The target was the inducible methylated-DNA--protein-cysteine methyltransferase of Bacillus subtilis.

Target sequence: METNKPTLYWSLLMFKDWNFYIASTLKGLVFVGSQNKPIEELFEWARKRFPGSLLVEDDDKLEPYAVEITQYLEGKRKNFTVPVEYAGTQFQLAVWNALCEIPYGQTKSYSDIANDINKPAAVRAVGAAIGANPVLITVPCHRVIGKNGSLTGYRGGFEMKTLLLDLEKRASSEMDVPH

Starting nanobody, numbered sequentially along the chain: QVQLVESGGGLVQPGGSLRLSCAASGRTFGLSSLYYMAWFRQAPGQGLEAVATISKSGKYPYYADSVKGRFTISRDNSKNTLYLQMNSLRAEDTAVYYCAAASSDFSDLDYWGQGTLVTVSS

Here is the predicted structure of the unmutated complex.
């Protein structure tokens, strides 16, 4: 039985100066793209992770995800409720799940993540898994920075990472945000 | 391994300028593994502060708010050298400045220089 040909539904999310592609299966969100990158970023990723999949533009199917991501970009949403479908190795899944545990407006180091998954010697491999995160924003790899405050790399680029961190910092300085 | 050596520090008057350099030395293949690079500083009695970061390509710099508009980070990958142009220097810029580099875009900084002292004083 062959099981490797899901349909990937995709949409271009546009909100103010933000524009990036998002994609889902029927199970959940699988891709959130880099700011200002062309659709080829999505297609190249899909070719590798969902070989032979059919890619279909469908704004209606992506609407639940687009609504939550837009609310996040507005500073009005701090936690996502939409399902995410991970496409990766067991090690990558462990790392990406640990990223989702980083609270809004907070950051962790690469060694913190390695410790969180009980693999403190695997810091370099943790970095590689963080860089391979296909679901930007919703799986918050932008919340990983250097121990001494260096920005460090991000699949969406330094500019996008800075914008997301600044957004969360501003929203966290309001009285109704941190505990 | 890769070694980072800073130079260009010294005594300068407020409002003055300095250009710091950081030479990366080592084998060519070792230098090609350098990714983002950064300048840090440590003022007396304070912890390390990130000053500026620059992408592997040199195209995307980012600055601390305290230095934005006054400092410029750049890198010349053909010479394996990182620069910090510091203009409009202030007394609070007095610190030991450190060059740092990462061996991956997705890691903490792996290589650190020994630092160069910048003193801004009349």
């Amino acid at each position: 039985m062959e099981t490797n040909k899901p349909t990937l539904y995709w949409s271009l999310l546009m909100f103010k100066d933000w524009n990036f592609y998002i994609a889902s299966t029927l199970k959940g969100l699988v891709f959130v793209g880099s700011q200002n990158k062309p659709i080829e970023e999505l297609f190249e990723w899909a070719r590798k992770r969902f070989p032979g999949s059919l890619l279909v533009e469908d704004d209606d199917k992506l609407e639940p995800y687009a609504v939550e991501i837009t609310q996040y970009l507005e500073g009005k949403r701090k936690n996502f409720t939409v399902p995410v479908e991970y496409a990766g190795t067991q090690f990558q899944l462990a790392v990406w799940n640990a990223l989702c545990e980083i609270p809004y407006g907070q950051t962790k180091s690469y060694s913190d993540i390695a410790n969180d998954i009980n693999k403190p010697a695997a810091v370099r491999a943790v970095g590689a898994a963080i860089g391979a995160n296909p679901v930007l924003i919703t799986v918050p790899c932008h919340r990983v920075i250097g121990k001494n405050g260096s920005l460090t790399g991000y699949r969406g680029g330094f500019e996008m990472k800075t914008l997301l961190l600044d957004l969360e910092k501003r929203a966290s300085s309001e009285m109704d945000v941190p505990h | 391994q890769v070694q980072l050596v800073e130079s260009g520090g010294g005594l300068v008057q407020p409002g003055g300028s300095l250009r710091l350099s950081c030479a990366a030395s080592g084998r060519t293949f070792g230098l090609s593994s350098l990714y983002y690079m950064a300048w840090f500083r440590q003022a007396p009695g304070q912890g390390l502060e990130a000053v500026a970061t620059i992408s592997k390509s040199g195209k995307y710099p980012y600055y601390a708010d305290s230095v934005k508009g006054r400092f410029t980070i750049s890198r010349d990958n053909s010479k394996n050298t990182l620069y910090l142009q510091m203009n409009s220097l202030r007394a609070e810029d007095t610190a030991v400045y450190y060059c740092a580099a990462a061996s991956s875009d997705f890691s903490d900084l792996d290589y650190w220089g020994q630092g160069t002292l910048v003193t801004v004083s009349s």

All structures, and all verdicts on whether an edit helped, hurt or left binding alone, were computed rather than measured.

The first design combined F29S in the nanobody's CDR1 with F106N, D108E and L109P in CDR3. In the starting nanobody, which served as the reference, F106 lay against target G127, G131, G153 and Y154. D108 rested on target G146 and K147 and hydrogen-bonded to the K147 backbone, L109 grazed target S150, and F29 had no consistent partner. The combination was predicted to be severely damaging, and the model could not place the binder reliably. Glycines leave room for a flat ring to approach the backbone, so losing F106 was a plausible cause, though no edit was isolated.

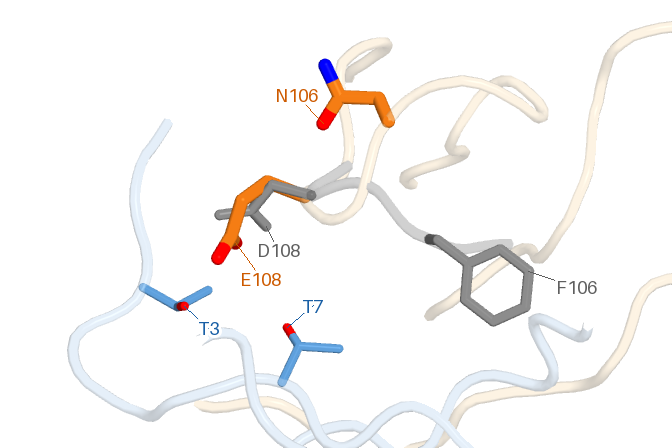
Binder edits F106N and D108E with target T3 and T7, showing old side chains in gray, new ones in orange and target residues in blue. These views use one predicted model apiece and draw its polar contacts as dashes; the text follows the consensus of the predictions, so the two can differ.

Next came S104N alone, at a CDR3 serine that made no regular contact with the target. This design ranked lower than the reference and was dropped. Its binding mode was uncertain, and the contacts offered no explanation.

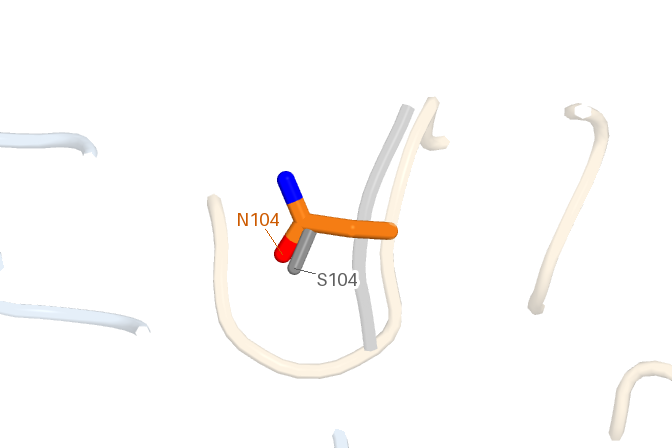
Close-up of binder edit S104N.

S103E changed the neighboring CDR3 serine, which brushed R124 on a target helix. The edit was predicted to be tolerated, with no real gain, and the reference stayed. Binder E103 and D110 both formed salt bridges with target R124. Exposed charge pairs often give little net benefit because both partners must shed water, which may have applied here.

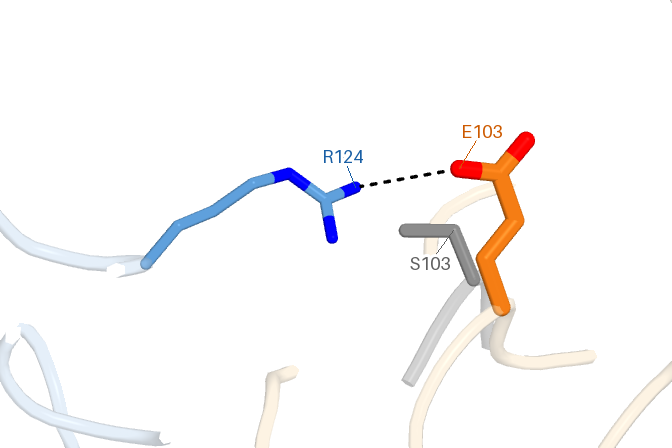
Binder edit S103E with target R124.

Another design paired S104N with L109Y in CDR3, where S104 had no regular partner and L109 only skimmed target S150. By the model it was more likely to bind, and it became the reference. Y109 settled against target S150 and hydrogen-bonded to the backbone of target L151, while N104 lightly touched target R124. Framework residues L48 and A50 also gained contacts, with target N148 and S150 respectively. Since S104N alone had ranked lower, the tyrosine probably drove the gain, offering this target loop both a broad ring and a hydroxyl.

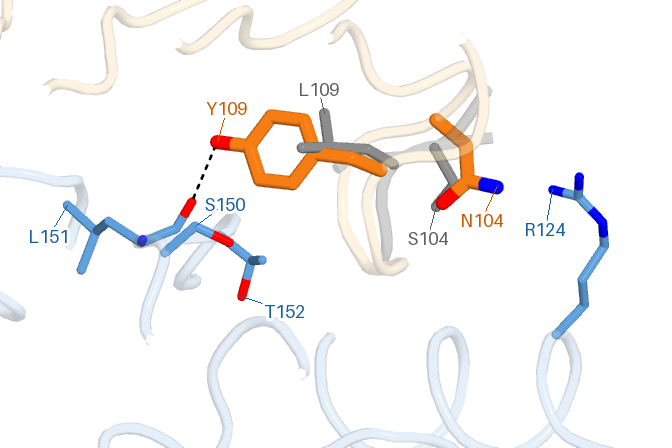
Binder edits L109Y and S104N with target R124, S150, L151 and T152.

T28G in CDR1 and K59E in CDR2 were then combined with D108E and Y109F. T28 and K59 had no stable target contacts, whereas D108 and Y109 touched target G146 and S150 and hydrogen-bonded to the backbones of target K147 and L151. The design ranked far lower and was discarded, with no dependable placement on the target. Phenylalanine lacks the tyrosine hydroxyl, so a lost hydrogen bond may have contributed, but the other edits could also have been responsible.

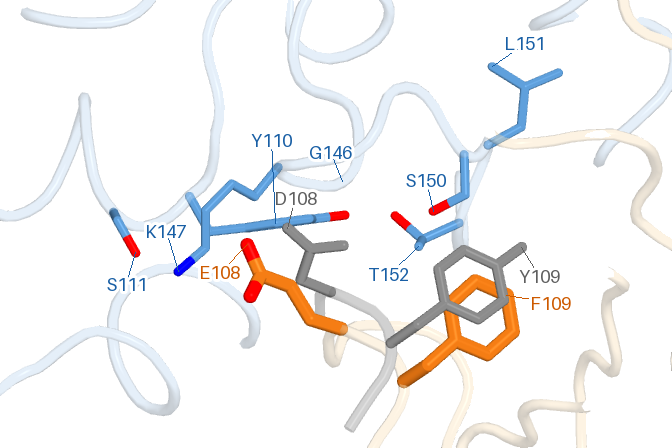
Binder edits D108E and Y109F with target residues including G146, K147, S150 and L151.

In CDR2, T53F and S55G altered two residues that leaned on F158 in a target helix, with T53 also touching target L151. The pair was predicted to be damaging and was not kept. F53 reached target S150, L151 and F158, while G55 made only glancing contact with target F158 and E159. New hydrogen bonds linked binder Y36 to target G153 and the backbones of binder K56 and S57 to target E159. However, framework F40 and L48 lost their contacts with target N148, as did A50 with target S150. The bulkier ring or the more flexible glycine may have reseated CDR2 at the framework's expense.

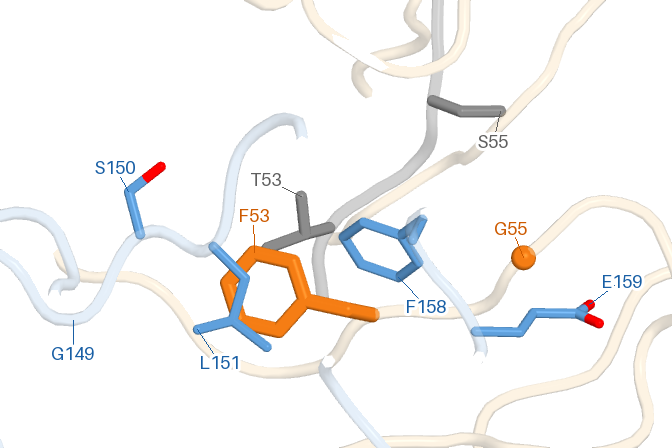
Binder edits T53F and S55G with target G149, S150, L151, F158 and E159.

Y36T and Y62H replaced two binder tyrosines. Y36 in CDR1 had covered target T152, G153 and F158, and Y62 in CDR2 had met target L151 and T162. The model found this design probably less likely to bind, so the reference held. T36 retained only target F158, and H62 only target L151. Binder F106 picked up target R155, while L48 lost target N148. The smaller side chains seemed to span less of the surface between the target's loop and helix.

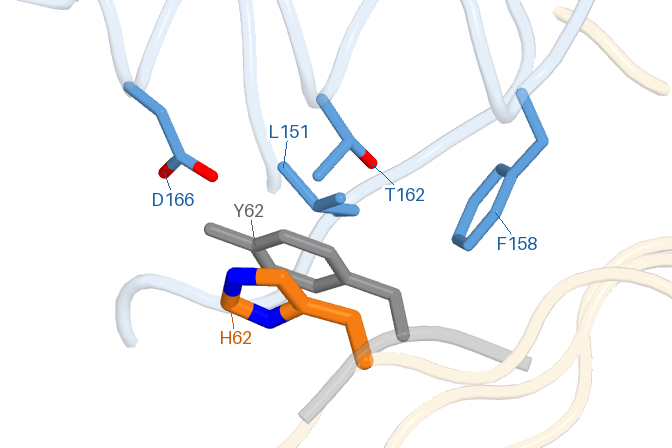
Binder edit Y62H with target L151, F158, T162 and D166.

F106N and Y109P changed two CDR3 aromatics, one lying on the target's glycine patch and Y154, the other engaging target S150 and L151. The result ranked far below the reference, and no trustworthy complex emerged. Asparagine cannot supply a broad nonpolar face, and proline lacks a hydroxyl and constrains the backbone, so either edit could have undone the fit. Neither was retained.

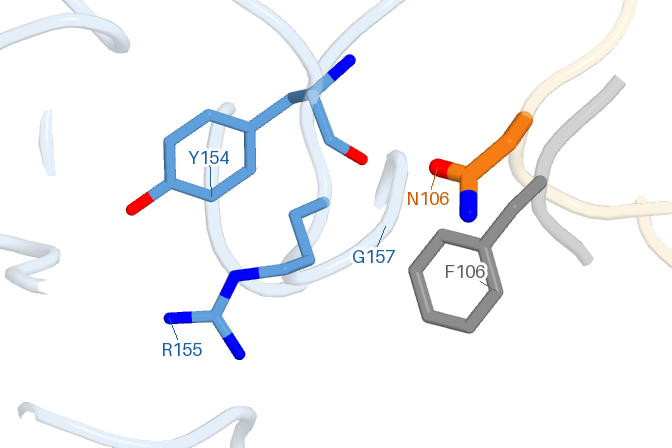
Binder edit F106N with target Y154, R155 and G157.

S103E was tried again, now on the reference carrying N104 and Y109, in which S103 had no consistent target contact. This time it was predicted to be damaging and was left out. E103 again formed a salt bridge with target R124, but the binder shifted. Its F40 and L48 left target N148, L48 moved to target S150, A50 moved from target S150 to L151, and Y62 reached target F158. The salt bridge apparently did not make up for the rearrangement in this background.

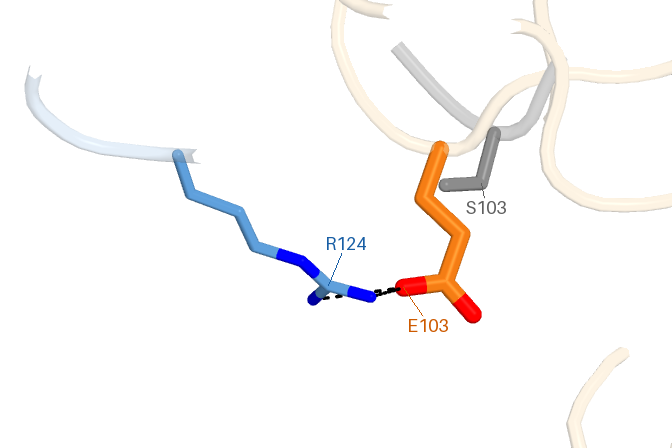
Close-up of binder edit S103E and target R124.

D108E on its own lengthened the CDR3 acid that touched target G146 and hydrogen-bonded to the backbone of target K147. It ranked higher and became the new reference. E108 kept both interactions and added packing against target K147. The extra methylene probably let it lie more comfortably along the loop. This also suggested that D108E had not been the main problem in the earlier combinations.

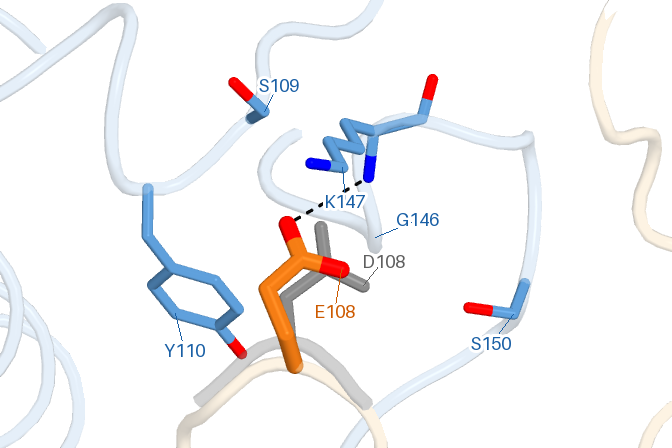
Binder edit D108E with target S109, Y110, G146, K147 and S150.

Y36V, S55Y, D105A and S107W together spanned all three CDRs. Y36 had contacted target G153 and F158, and S55 target F158. D105 had shared a backbone-to-backbone hydrogen bond with target G153, and S107 had grazed target Y110 and T152. By the model, this design was far less likely to bind, and it was set aside. Its position on the target was unresolved. Removing one ring while adding two at small interface positions may have created both a gap and crowding, though the effects could not be separated.

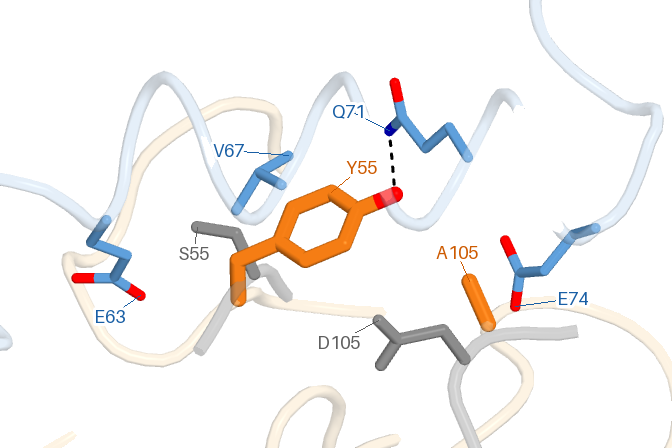
Binder edits S55Y and D105A with target E63, V67, Q71 and E74.

The next design carried L34F in CDR1, S57D in CDR2, and S103E and D105E in CDR3. Of the old residues, only D105 consistently engaged the target, through its backbone bond to target G153. The set was predicted to be advantageous, and all four edits entered the reference. F34 and D57 found no regular partners, E103 only brushed target R124, and E105 kept just a light touch on target G153. The binder shifted, bringing A50 onto target L151 and Y62 onto target F158 and E159. Meanwhile Y36 lost target G153, and F40 and L48 lost interactions with target N148. Better seating against the helix might have explained the gain, but a similar shift had accompanied the lower-ranked S103E design, so the contacts did not settle the cause.

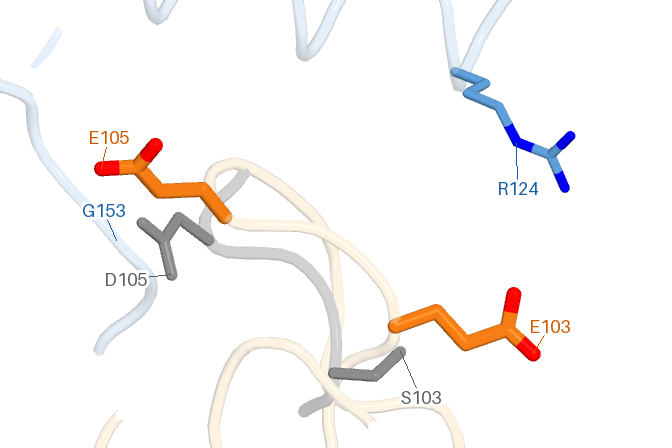
Binder edits D105E and S103E with target R124 and G153.

F29S was then paired with the reversion N104S. F29 had no stable contact, and N104 only skimmed target R124. The design ranked about level with the reference, which was kept. S29 likewise had no partner, S104 still brushed target R124, and E103 formed a salt bridge with that arginine. Both edited positions appeared peripheral in this background, and once again the salt bridge came without a clear benefit.

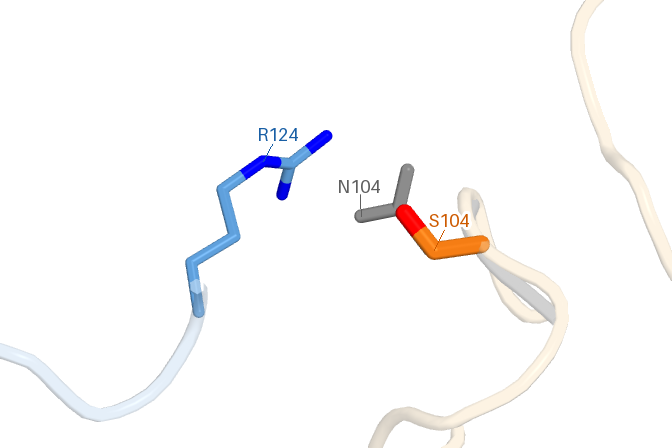
Binder edit N104S with target R124.

Y36I and F106S replaced the CDR1 ring resting on target F158 and the CDR3 ring lying across target G127, G131, G153, Y154 and R155. They were predicted to be highly damaging and were rejected. The model found no convincing arrangement for the complex. Serine probably left the glycine patch uncovered, although isoleucine at binder position 36 may have added to the loss.

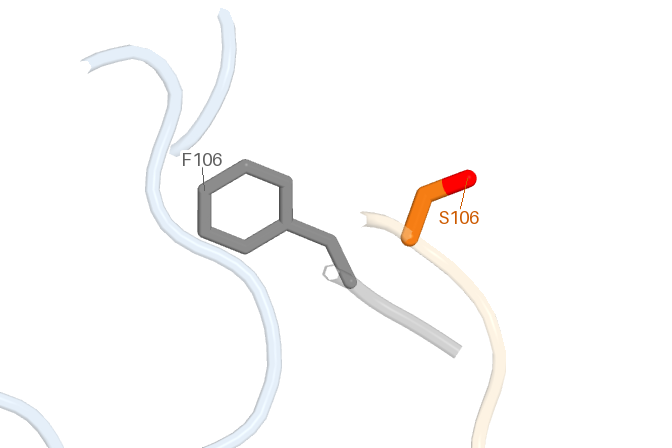
Close-up of binder edit F106S.

F106A alone trimmed that same CDR3 ring, with its contacts to the target glycines, Y154 and R155, down to a methyl group. It ranked far lower, leaving the reference unchanged, and the binder could no longer be placed with any certainty. This isolated the importance of F106. The ring likely acted as an anchor between the target's helix and loop, a role that fit the poor showing of every design with asparagine or serine there.

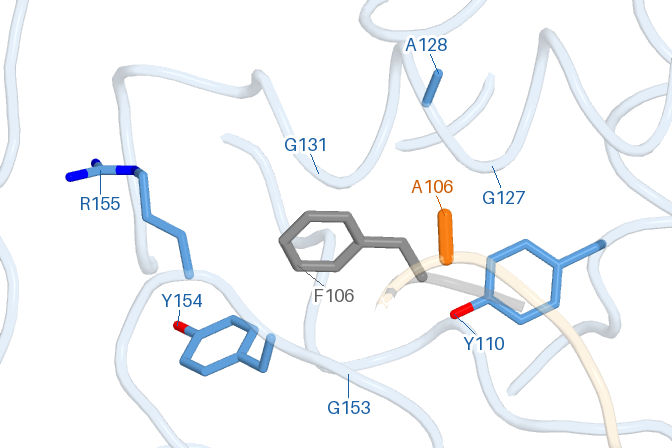
Binder edit F106A with target residues including G127, G131, G153, Y154 and R155.

T53Y and Y62F were made together in CDR2. T53 had touched target F158, while Y62 had lain against target L151, F158 and E159 and hydrogen-bonded to target T162. The model rated this design much less likely to bind, and it was not adopted. Y53 contacted target L151 and F158 and hydrogen-bonded to the L151 backbone, but F62 kept only target F158 and E159. Binder A50 also lost target L151, K68 lost its salt bridge with target E159, and F106 lost target G127. Bulk at position 53 may have displaced the binder, in line with the T53F design, and the missing hydroxyl at 62 may have compounded that.

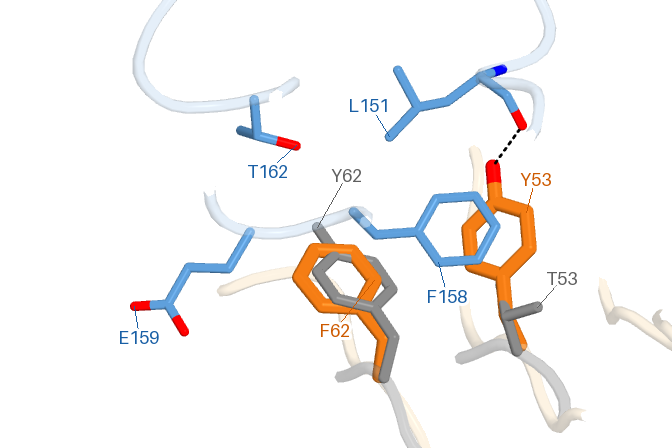
Binder edits Y62F and T53Y with target L151, F158, E159 and T162.

The best design overall carried L34F, S57D, S103E, S104N, D105E, D108E and L109Y. It ranked far higher than the starting nanobody, and its interface was predicted with confidence.

Final sequence: QVQLVESGGGLVQPGGSLRLSCAASGRTFGLSSFYYMAWFRQAPGQGLEAVATISKDGKYPYYADSVKGRFTISRDNSKNTLYLQMNSLRAEDTAVYYCAAAENEFSEYDYWGQGTLVTVSS

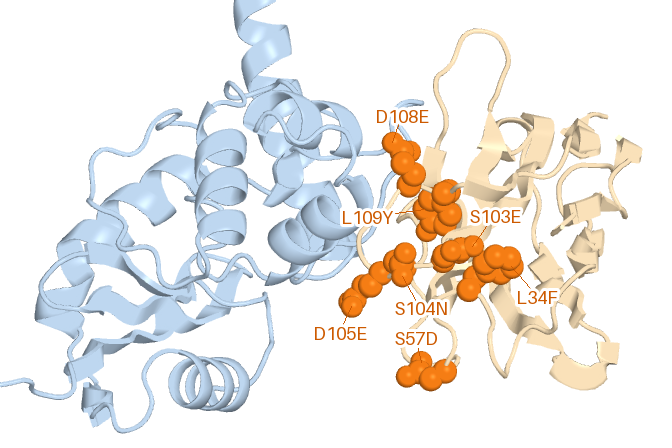
The whole final complex, with the target in pale blue, the binder in pale orange and side chains that differ from the start as orange spheres.

The predictions most clearly favored a phenylalanine at binder position 106, lying over target G127, G131 and G153 and beside Y154 and R155. Along the target loop from G146 to T152, they preferred glutamate to aspartate at binder 108, where it hydrogen-bonded to the backbone of target K147. They also favored tyrosine at binder 109, which first bonded to target L151 and in the final complex rested on target T152. Framework F40, A50 and W112 supported this side by contacting target S150 and L151.

At the target helix bearing F158, E159 and T162, the favored binder kept tyrosines at 36 and 62, a small threonine at 53, and K68 paired with target E159, although none of these was tested alone. The predictions argued against replacing the interface aromatics with smaller residues and, less cleanly, against large rings at binder 53, 55 or 107 and proline at 109. They gave no reason to chase a salt bridge to target R124. What they favored was an aromatic anchor on the glycine patch, hydrogen bonding to the loop's backbone and uncrowded aromatic packing around target F158.